Side-chain substitutions in a minibinder against a stress-response A/B barrel protein

A tyrosine stands out on the target's binding surface, offering both an aromatic ring and a hydroxyl group where a strand runs alongside largely nonpolar helical faces. The target is a stress-response A/B barrel domain-containing protein from Magnoliopsida, and the binder is a 94-residue minibinder.

Target sequence: MFGQCGGVRKAERATQDREKLRKREMEEAKGVVKLVALAKFKEGLSESEIEQLIKGYANLVNLIDPMESFHWGKDVSIENMHQGFTHIFESTFNSTEGVAEYVAHPAHVDFANLFFSHVDKFLVFYYKPTTVRV

Starting binder sequence: GLNAQVSALQDGDNIIFEIIVETDVLDADAPPDEFEFTLDADSDDVTIEPEPPSHRAVLGPRDRTFLPFIAKADEGASFDGVTFTFTARKLNSN

Folding the sequences together gives this model.
């Protein structure tokens, strides 16, 4: 087997590494914004009521074009550092202009009014992803 | 009274305000009140949406309402030194 075969494998790997870096830089240049929301729901809500709220939250992806994704989870931490929050909600937006459209969108306004009426406390955090080179 | 939590995200010529207002009235039998909420900027080079920059809500005991505002700076202007004032006004029956 020629050293040319080994050279092709190295060149292929280097090309893949450059594509990954270029993708990360393009996402940063696009101005992608991520939203993290933490919540503790009011006492007295059933699991079914919370499930319906979460489904309504997730459905905003279908109603609001700049909202690209939604994920949620319950806290599974062993240590008591969660500060009483029980649920986390993660959303991704294509741009800060997309966040503005989302925030003012009638579907979001209606849902936010419903959602926050059932929440005891919340924390909302927006950030633009940053790549750390190591 | 009322408590407000304010989130603001700035990107270039825009500030996205997310204001959440909660009543601190605990008596479940207390009647609701109607409020007008406004956001003002002390600059002629800044506009705020909605136009006029206000929302109305009827809030009963332990109610919350979500109040979005989008501030936009005119081309070539900035938000440097601009003061934003959020006001809640209980509406009278007259």
């Amino acid at each position: 087997m020629f050293g040319q075969c080994g050279g092709v494998r190295k060149a292929e790997r280097a090309t893949q590494d450059r594509e990954k870096l270029r993708k990360r830089e393009m996402e940063e240049a696009k101005g992608v914004v991520k939203l993290v929301a933490l919540a503790k729901f009011k006492e007295g809500l059933s699991e079914s009521e919370i499930e319906q709220l979460i489904k309504g939250y997730a459905n905003l992806v279908n109603l609001i074009d700049p909202m690209e994704s939604f994920h949620w989870g319950k806290d599974v931490s062993i240590e008591n550092m969660h500060q009483g929050f029980t649920h986390i909600f993660e959303s991704t937006f294509n741009s800060t202009e997309g966040v503005a459209e989302y925030v003012a969108h009638p579907a979001h306004v209606d849902f936010a009014n419903l959602f926050f009426s059932h929440v005891d406390k919340f924390l909302v955090f927006y950030y633009k992803p940053t790549t750390v080179r190591v | 009274g009322l408590n407000a939590q304010v989130s603001a995200l700035q990107d270039g010529d825009n500030i996205i305000f997310e204001i959440i207002v909660e009543t601190d009235v605990l008596d479940a039998d207390a009647p609701p009140d109607e409020f007008e909420f406004t956001l003002d900027a002390d600059s002629d080079d800044v506009t705020i949406e909605p136009e006029p920059p206000s929302h109305r809500a009827v809030l009963g005991p332990r109610d919350r309402t979500f109040l979005p505002f989008i501030a936009k700076a005119d081309e070539g202007a900035s938000f440097d030194g601009v003061t934003f004032t959020f006001t809640a006004r209980k509406l009278n029956s007259n």

All structures and outcomes here come from computation, and none from experiment. Each candidate is made from the best design so far and compared with it. Substitutions are always in the binder, and residues numbered 96 or higher always belong to the target.

1. Problem: Would F66W be expected to disrupt binding? Solution: Yes, predicted binding weakens. On binder strand 6, F66 rests against target helix residues H108, V109 and A112, and its backbone hydrogen-bonds to N113. Tryptophan keeps that bond and trades V109 for F116, while binder Q5 loses F122 and binder I20 loses F116. The larger ring may be crowding its neighbours, and it is not kept.

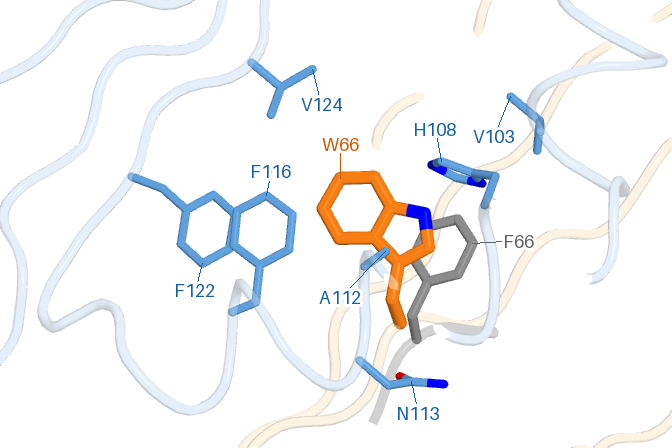
F66W is shown near target H108, A112, N113 and F116, with the old side chain gray, the new one orange and target residues blue. These views use one predicted model apiece and draw its polar contacts as dashes; the text counts only contacts that most of the models share.

2. Problem: Indicate whether S7N with K72R raises, lowers or preserves predicted binding. Solution: The pair raises it. On binder strand 1, S7 grazes target Y126, and asparagine grazes V124 as well. Neither lysine nor arginine at position 72, on strand 6, holds a lasting contact in this comparison, though binder P68 gains A104. These small changes do not clearly explain the gain, and neither substitution can be credited alone. Both are carried forward.

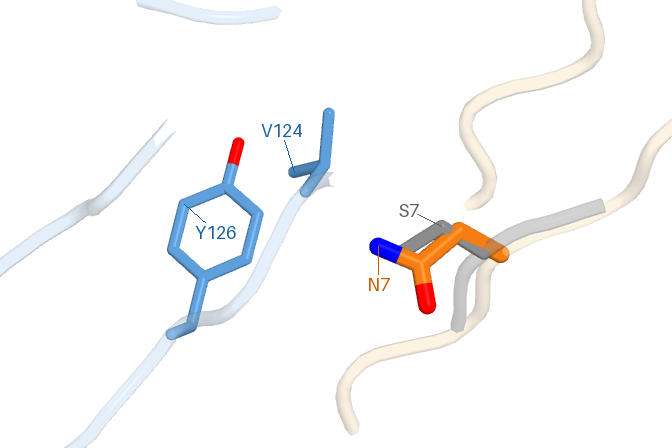
S7N is shown beside target V124 and Y126.

3. Problem: Explain whether the candidate with I16F and E18D gains or loses predicted affinity. Solution: It loses a great deal. On binder strand 2, I16 lies against target V99, A100 and V103, while E18 touches V103 and Y126 and hydrogen-bonds to the tyrosine. The candidate cannot be placed reliably on the target, so its new contacts are unknown and the blame cannot be divided here. Both substitutions are dropped.

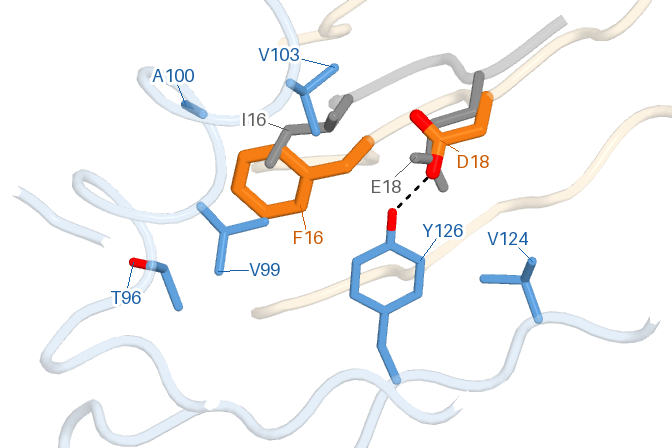
I16F and E18D are shown with target V99, A100, V103 and Y126.

4. Problem: Is P68I deleterious to modelled binding? Solution: Yes, strongly so. P68, on binder strand 6, meets target V103, A104 and V109, whereas isoleucine retains only V103. Nearby binder F66 also shifts, leaving V109 to lean on N113 and F116. Proline's compact ring and restricted backbone probably suit the close approach to these helices, and P68 stays.

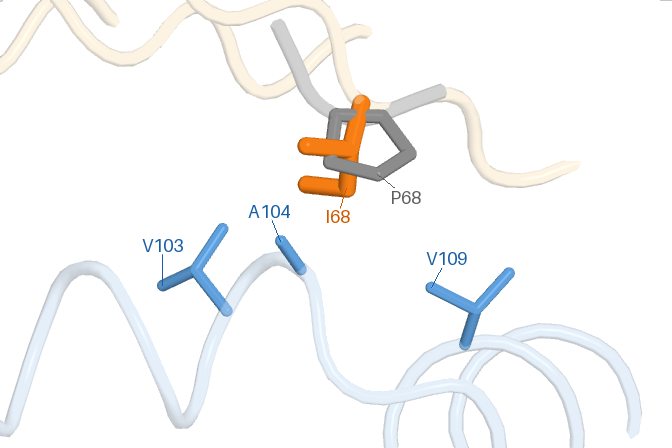
P68I is shown with target V103, A104 and V109.

5. Problem: How would you characterise the impact of N92D on the modelled bound state? Solution: It is essentially unaltered. Position 92 lies in a binder loop, and neither the amide nor the acid keeps in touch with the target. The added charge presumably sits too far away to matter, and it is not adopted.

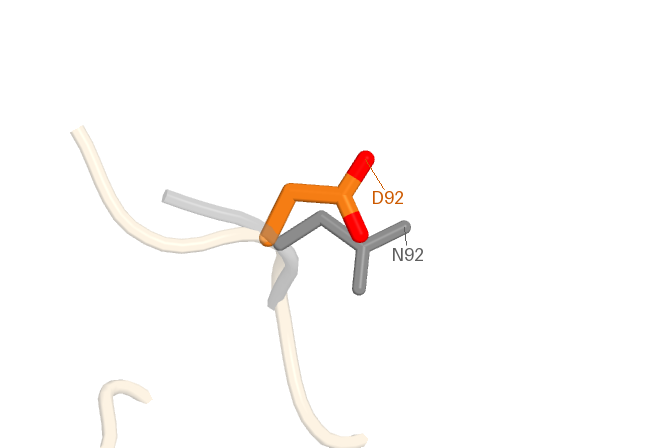
N92D is shown with no target residue close enough to draw.

6. Problem: Would I20M with R64I disrupt predicted binding? Solution: Yes, it is weakened. Methionine at position 20, on binder strand 2, retains isoleucine's contacts with target F116 and F122. R64, on strand 6, touches F116 and hydrogen-bonds to the backbone of F116, V119 and D120. Isoleucine there reaches F116 and F122, but its side chain cannot donate hydrogen bonds. Elsewhere, binder R62 gains a backbone hydrogen bond to target K42, while binder Q5 loses F122 and P68 loses A104 and V109. The missing arginine bonds are a plausible but unisolated cause, and the pair is dropped.

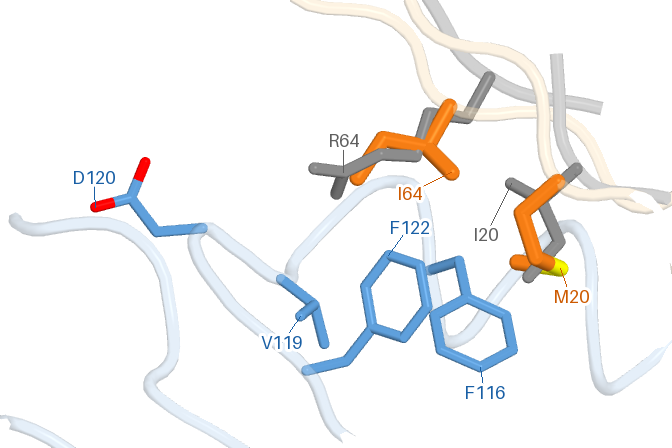
R64I and I20M are shown with target F116, V119, D120 and F122.

7. Problem: Indicate whether F17W raises, lowers or preserves computed binding. Solution: It preserves it. Although position 17 lies between two interface residues on binder strand 2, either ring only brushes target V103. Side chains alternate direction along a strand, so this one probably faces away from the target. F17 is retained.

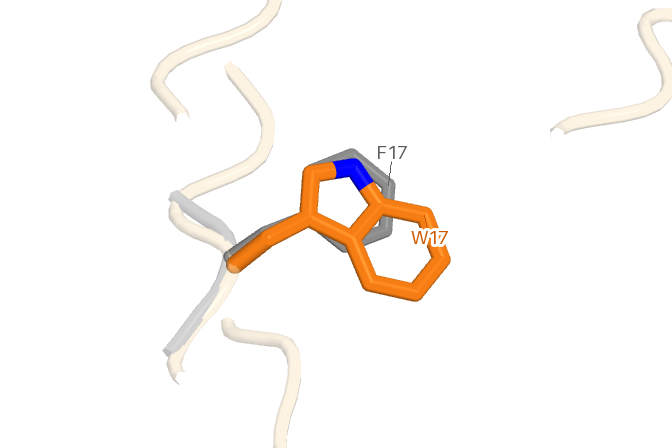
F17W is shown without target residues, as none is near enough.

8. Problem: Explain whether the candidate with I16S and I20V gains or loses predicted affinity. Solution: It loses affinity. Serine at binder position 16 keeps target V103 but gives up V99 and A100, while valine at 20 still reaches F116 and F122. Binder L9, F66 and I70 pick up V99, F116 and V103 respectively, without making up the difference. A small polar residue probably covers the nonpolar helix poorly, although I20V may share the blame. Neither is kept.

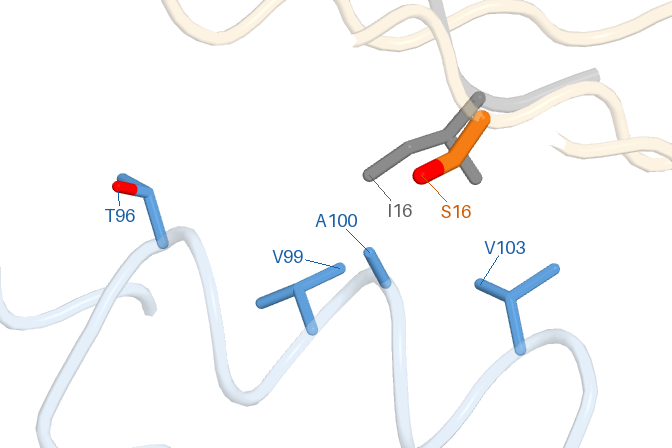
I16S is shown with target T96, V99, A100 and V103.

9. Problem: Is I16F on its own deleterious to predicted binding? Solution: Yes, severely. Phenylalanine still touches target V99 and A100 but loses V103, and binder P68 parts from A104. Being hydrophobic is evidently not enough here, and the rigid ring may be too bulky to settle against the helix. This substitution could by itself account for the outcome of candidate 3. I16 stays.

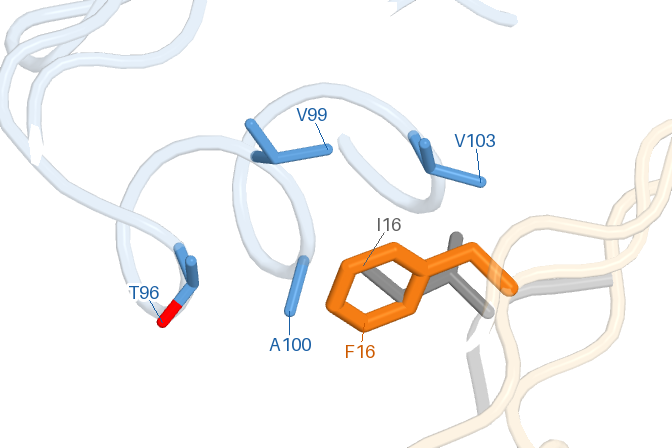
I16F is shown with target T96, V99, A100 and V103.

10. Problem: How would you characterise the impact of F66Y on the modelled bound state? Solution: It is stabilised. Tyrosine keeps target H108, A112 and the backbone hydrogen bond to N113, exchanging V103 and V109 for F116, while binder P68 loses A104. Tryptophan also reaches F116 yet fares worse, so that contact alone does not explain the gain. A single ring with a polar tip may simply fit better. F66Y is carried forward.

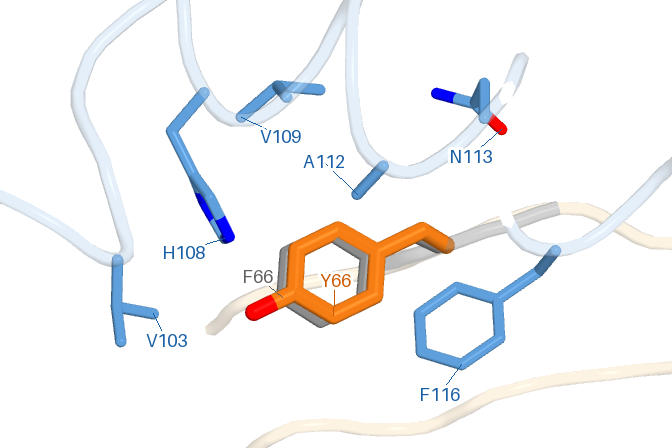
F66Y is shown with target V103, H108, V109, A112, N113 and F116.

11. Problem: Would E18F be expected to disrupt binding? Solution: Yes, predicted binding falls sharply. Binder E18 lies against target V103 and Y126 and hydrogen-bonds to the latter, whereas phenylalanine touches only V124. Binder Y66 gains a hydrogen bond to the backbone of V103, and P68 loses V109. The result suggests that a nonpolar ring cannot replace a carboxylate as partner to the target's tyrosine. E18 remains.

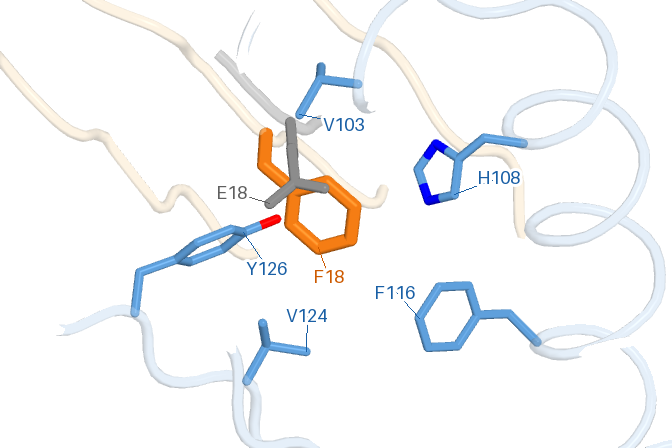
E18F is shown with target V103, H108, F116, V124 and Y126.

12. Problem: Indicate whether E18D with R64F raises, lowers or preserves predicted binding. Solution: The pair lowers it greatly. Aspartate still touches and hydrogen-bonds to target Y126 but, being shorter, misses V103. Phenylalanine at binder position 64 rests on F116 and V119 without arginine's bonds to the target backbone. Binder N7 gains a hydrogen bond to the backbone of V124, and P68 loses V109. Either substitution may be responsible, and keeping the Y126 bond does not rescue the pair, which is dropped.

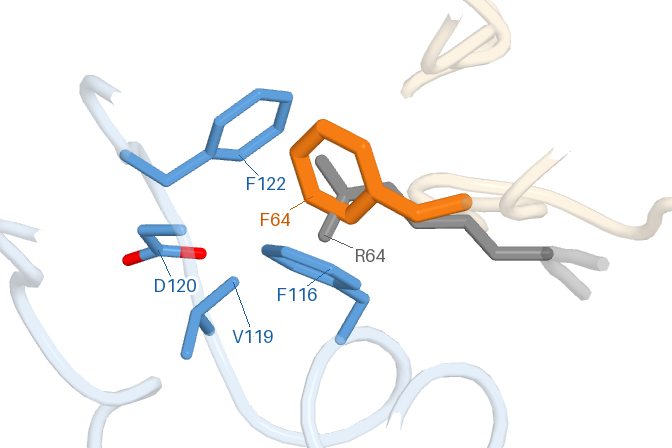
R64F is shown with target F116, V119, D120 and F122.

13. Problem: Explain whether the F17V candidate gains or loses affinity in the model. Solution: Neither; predicted affinity is conserved. Valine, like phenylalanine, only skims target V103. Target E97 loses a hydrogen bond from binder N14 and a salt bridge from binder R72, both present in the best design so far, at no evident cost. With larger and smaller residues both tolerated, position 17 seems to add little to the interface. F17 stays.

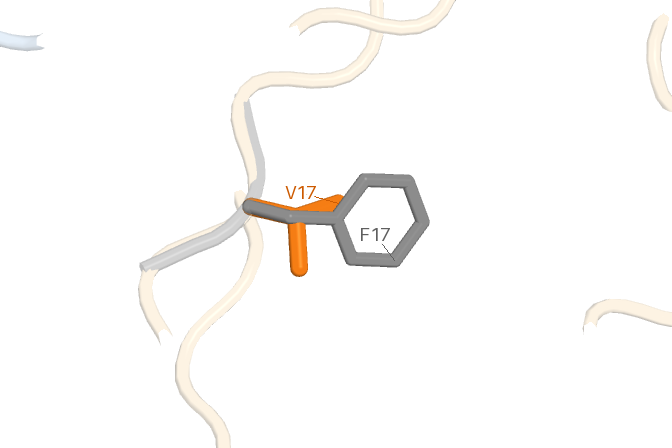
F17V is shown with no target residue within drawing distance.

14. Problem: Is I70L deleterious to computed binding? Solution: No, it is neutral. I70, on binder strand 6, touches target A100, and leucine adds A104. The links from binder N14 and R72 to E97 again disappear. These similarly sized aliphatic residues probably serve about equally well over the alanines, and the substitution is not adopted.

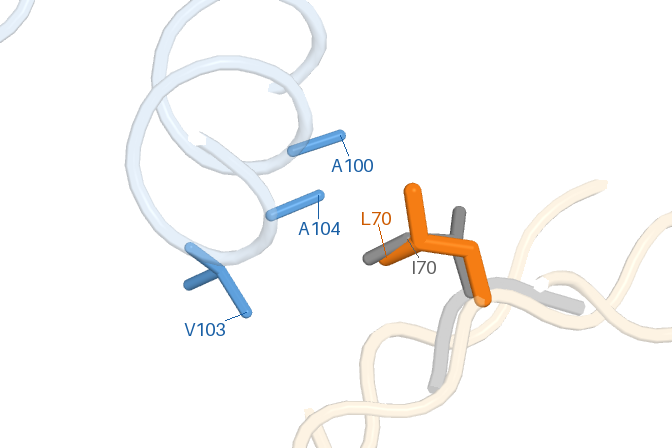
I70L is shown with target A100, V103 and A104.

15. Problem: How would you characterise the impact of E18L on the modelled bound state? Solution: It is greatly destabilised. No dependable arrangement of the complex emerges, so leucine's contacts cannot be described. Its side chain cannot reproduce glutamate's hydrogen bond to target Y126, which, together with E18F, suggests that this position needs a polar partner for the tyrosine. E18 is retained.

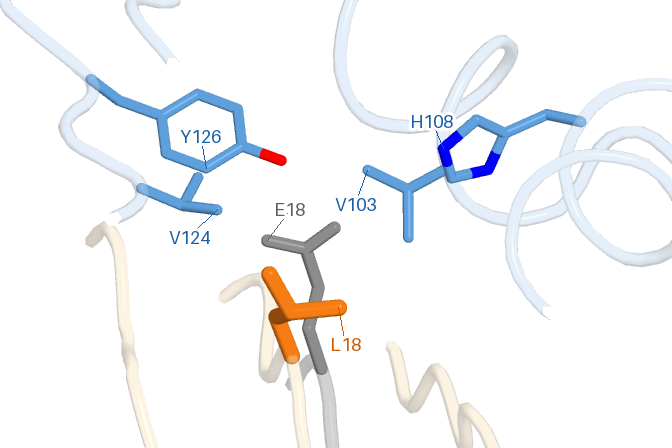
E18L is shown with target V103, H108, V124 and Y126.

16. Problem: Would N14L be expected to disrupt binding? Solution: No, it greatly enhances predicted binding. N14, on binder strand 2, hydrogen-bonds to target E97, whereas leucine nestles against T96, E97 and A100. Covering this stretch of helix probably outweighs a bond that candidates 13 and 14 lose without penalty. The gain comes even though binder D13 now lies near the similarly charged E97. N14L is carried forward.

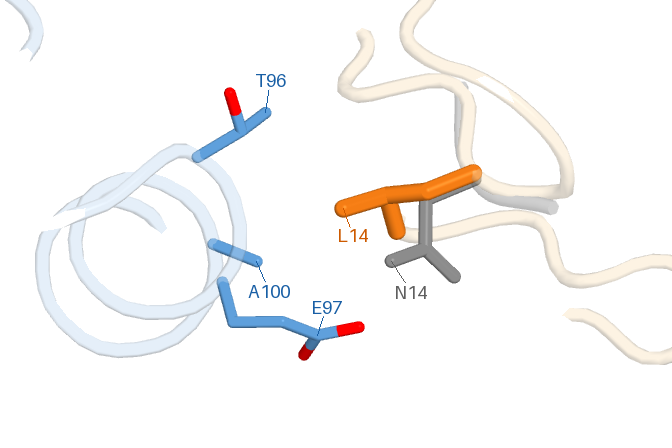
N14L is shown with target T96, E97 and A100.

17. Problem: Indicate whether I16V raises, lowers or preserves predicted binding. Solution: It preserves it. Valine holds target A100 and V103 and lets go of V99, which binder L9 picks up. Unlike serine or phenylalanine, valine shares isoleucine's branched aliphatic character, which probably explains the tolerance. I16 stays.

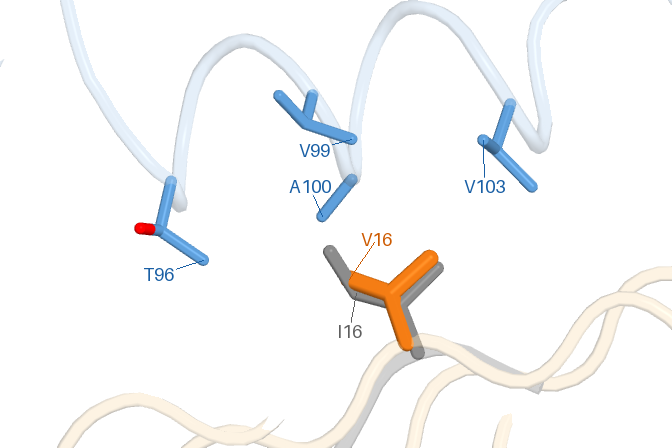
I16V is shown with target T96, V99, A100 and V103.

18. Problem: Explain whether the I20L candidate gains or loses predicted affinity. Solution: Neither; it is about the same. Leucine at binder position 20 meets target F116 and F122 just as isoleucine does. These rings seem to accept either branching pattern, and I20 is retained.

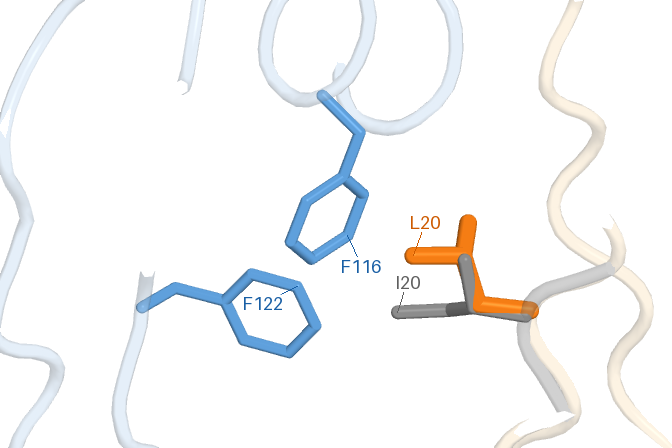
I20L is shown with target F116 and F122.

The best design overall is candidate 16, which carries S7N, N14L, F66Y and K72R. It is predicted to bind far better than the starting design, and its interface is modelled with confidence.

Final binder sequence: GLNAQVNALQDGDLIIFEIIVETDVLDADAPPDEFEFTLDADSDDVTIEPEPPSHRAVLGPRDRTYLPFIARADEGASFDGVTFTFTARKLNSN

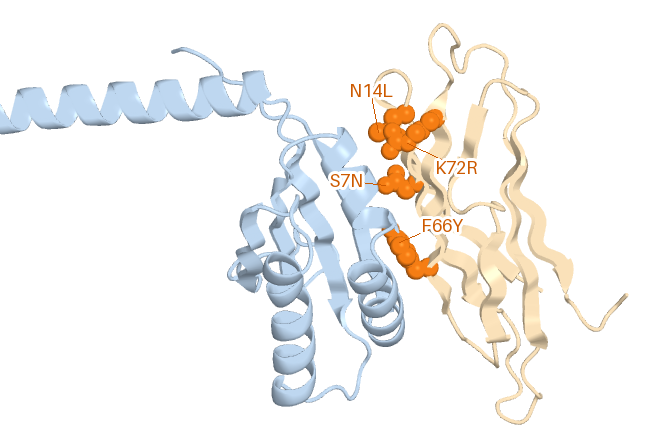
The whole final complex is shown with the target pale blue, the binder pale orange and the side chains that differ from the start as orange spheres.

The predictions favor a binder whose strands 2 and 6 cover the target's helices with closely fitting, mostly nonpolar side chains. That means leucine at binder position 14 over T96, E97 and A100, isoleucine or valine at 16, proline at 68, and isoleucine or leucine at 70. Tyrosine is the preferred ring at 66, beside H108, A112 and F116, while isoleucine or leucine at 20 suits F116 and F122.

They also favor keeping glutamate at binder position 18 as the partner of target Y126. Arginine at 64, bonded to the target backbone, appears worth keeping too, and N7 with R72 is helpful, although both conclusions rest on paired substitutions. Positions 17 and 92 are indifferent to the changes tried. The predictions argue against phenylalanine at 16, tryptophan at 66, isoleucine at 68 and nonpolar residues at 18, and, less certainly, against serine at 16, aspartate at 18 and nonpolar residues at 64.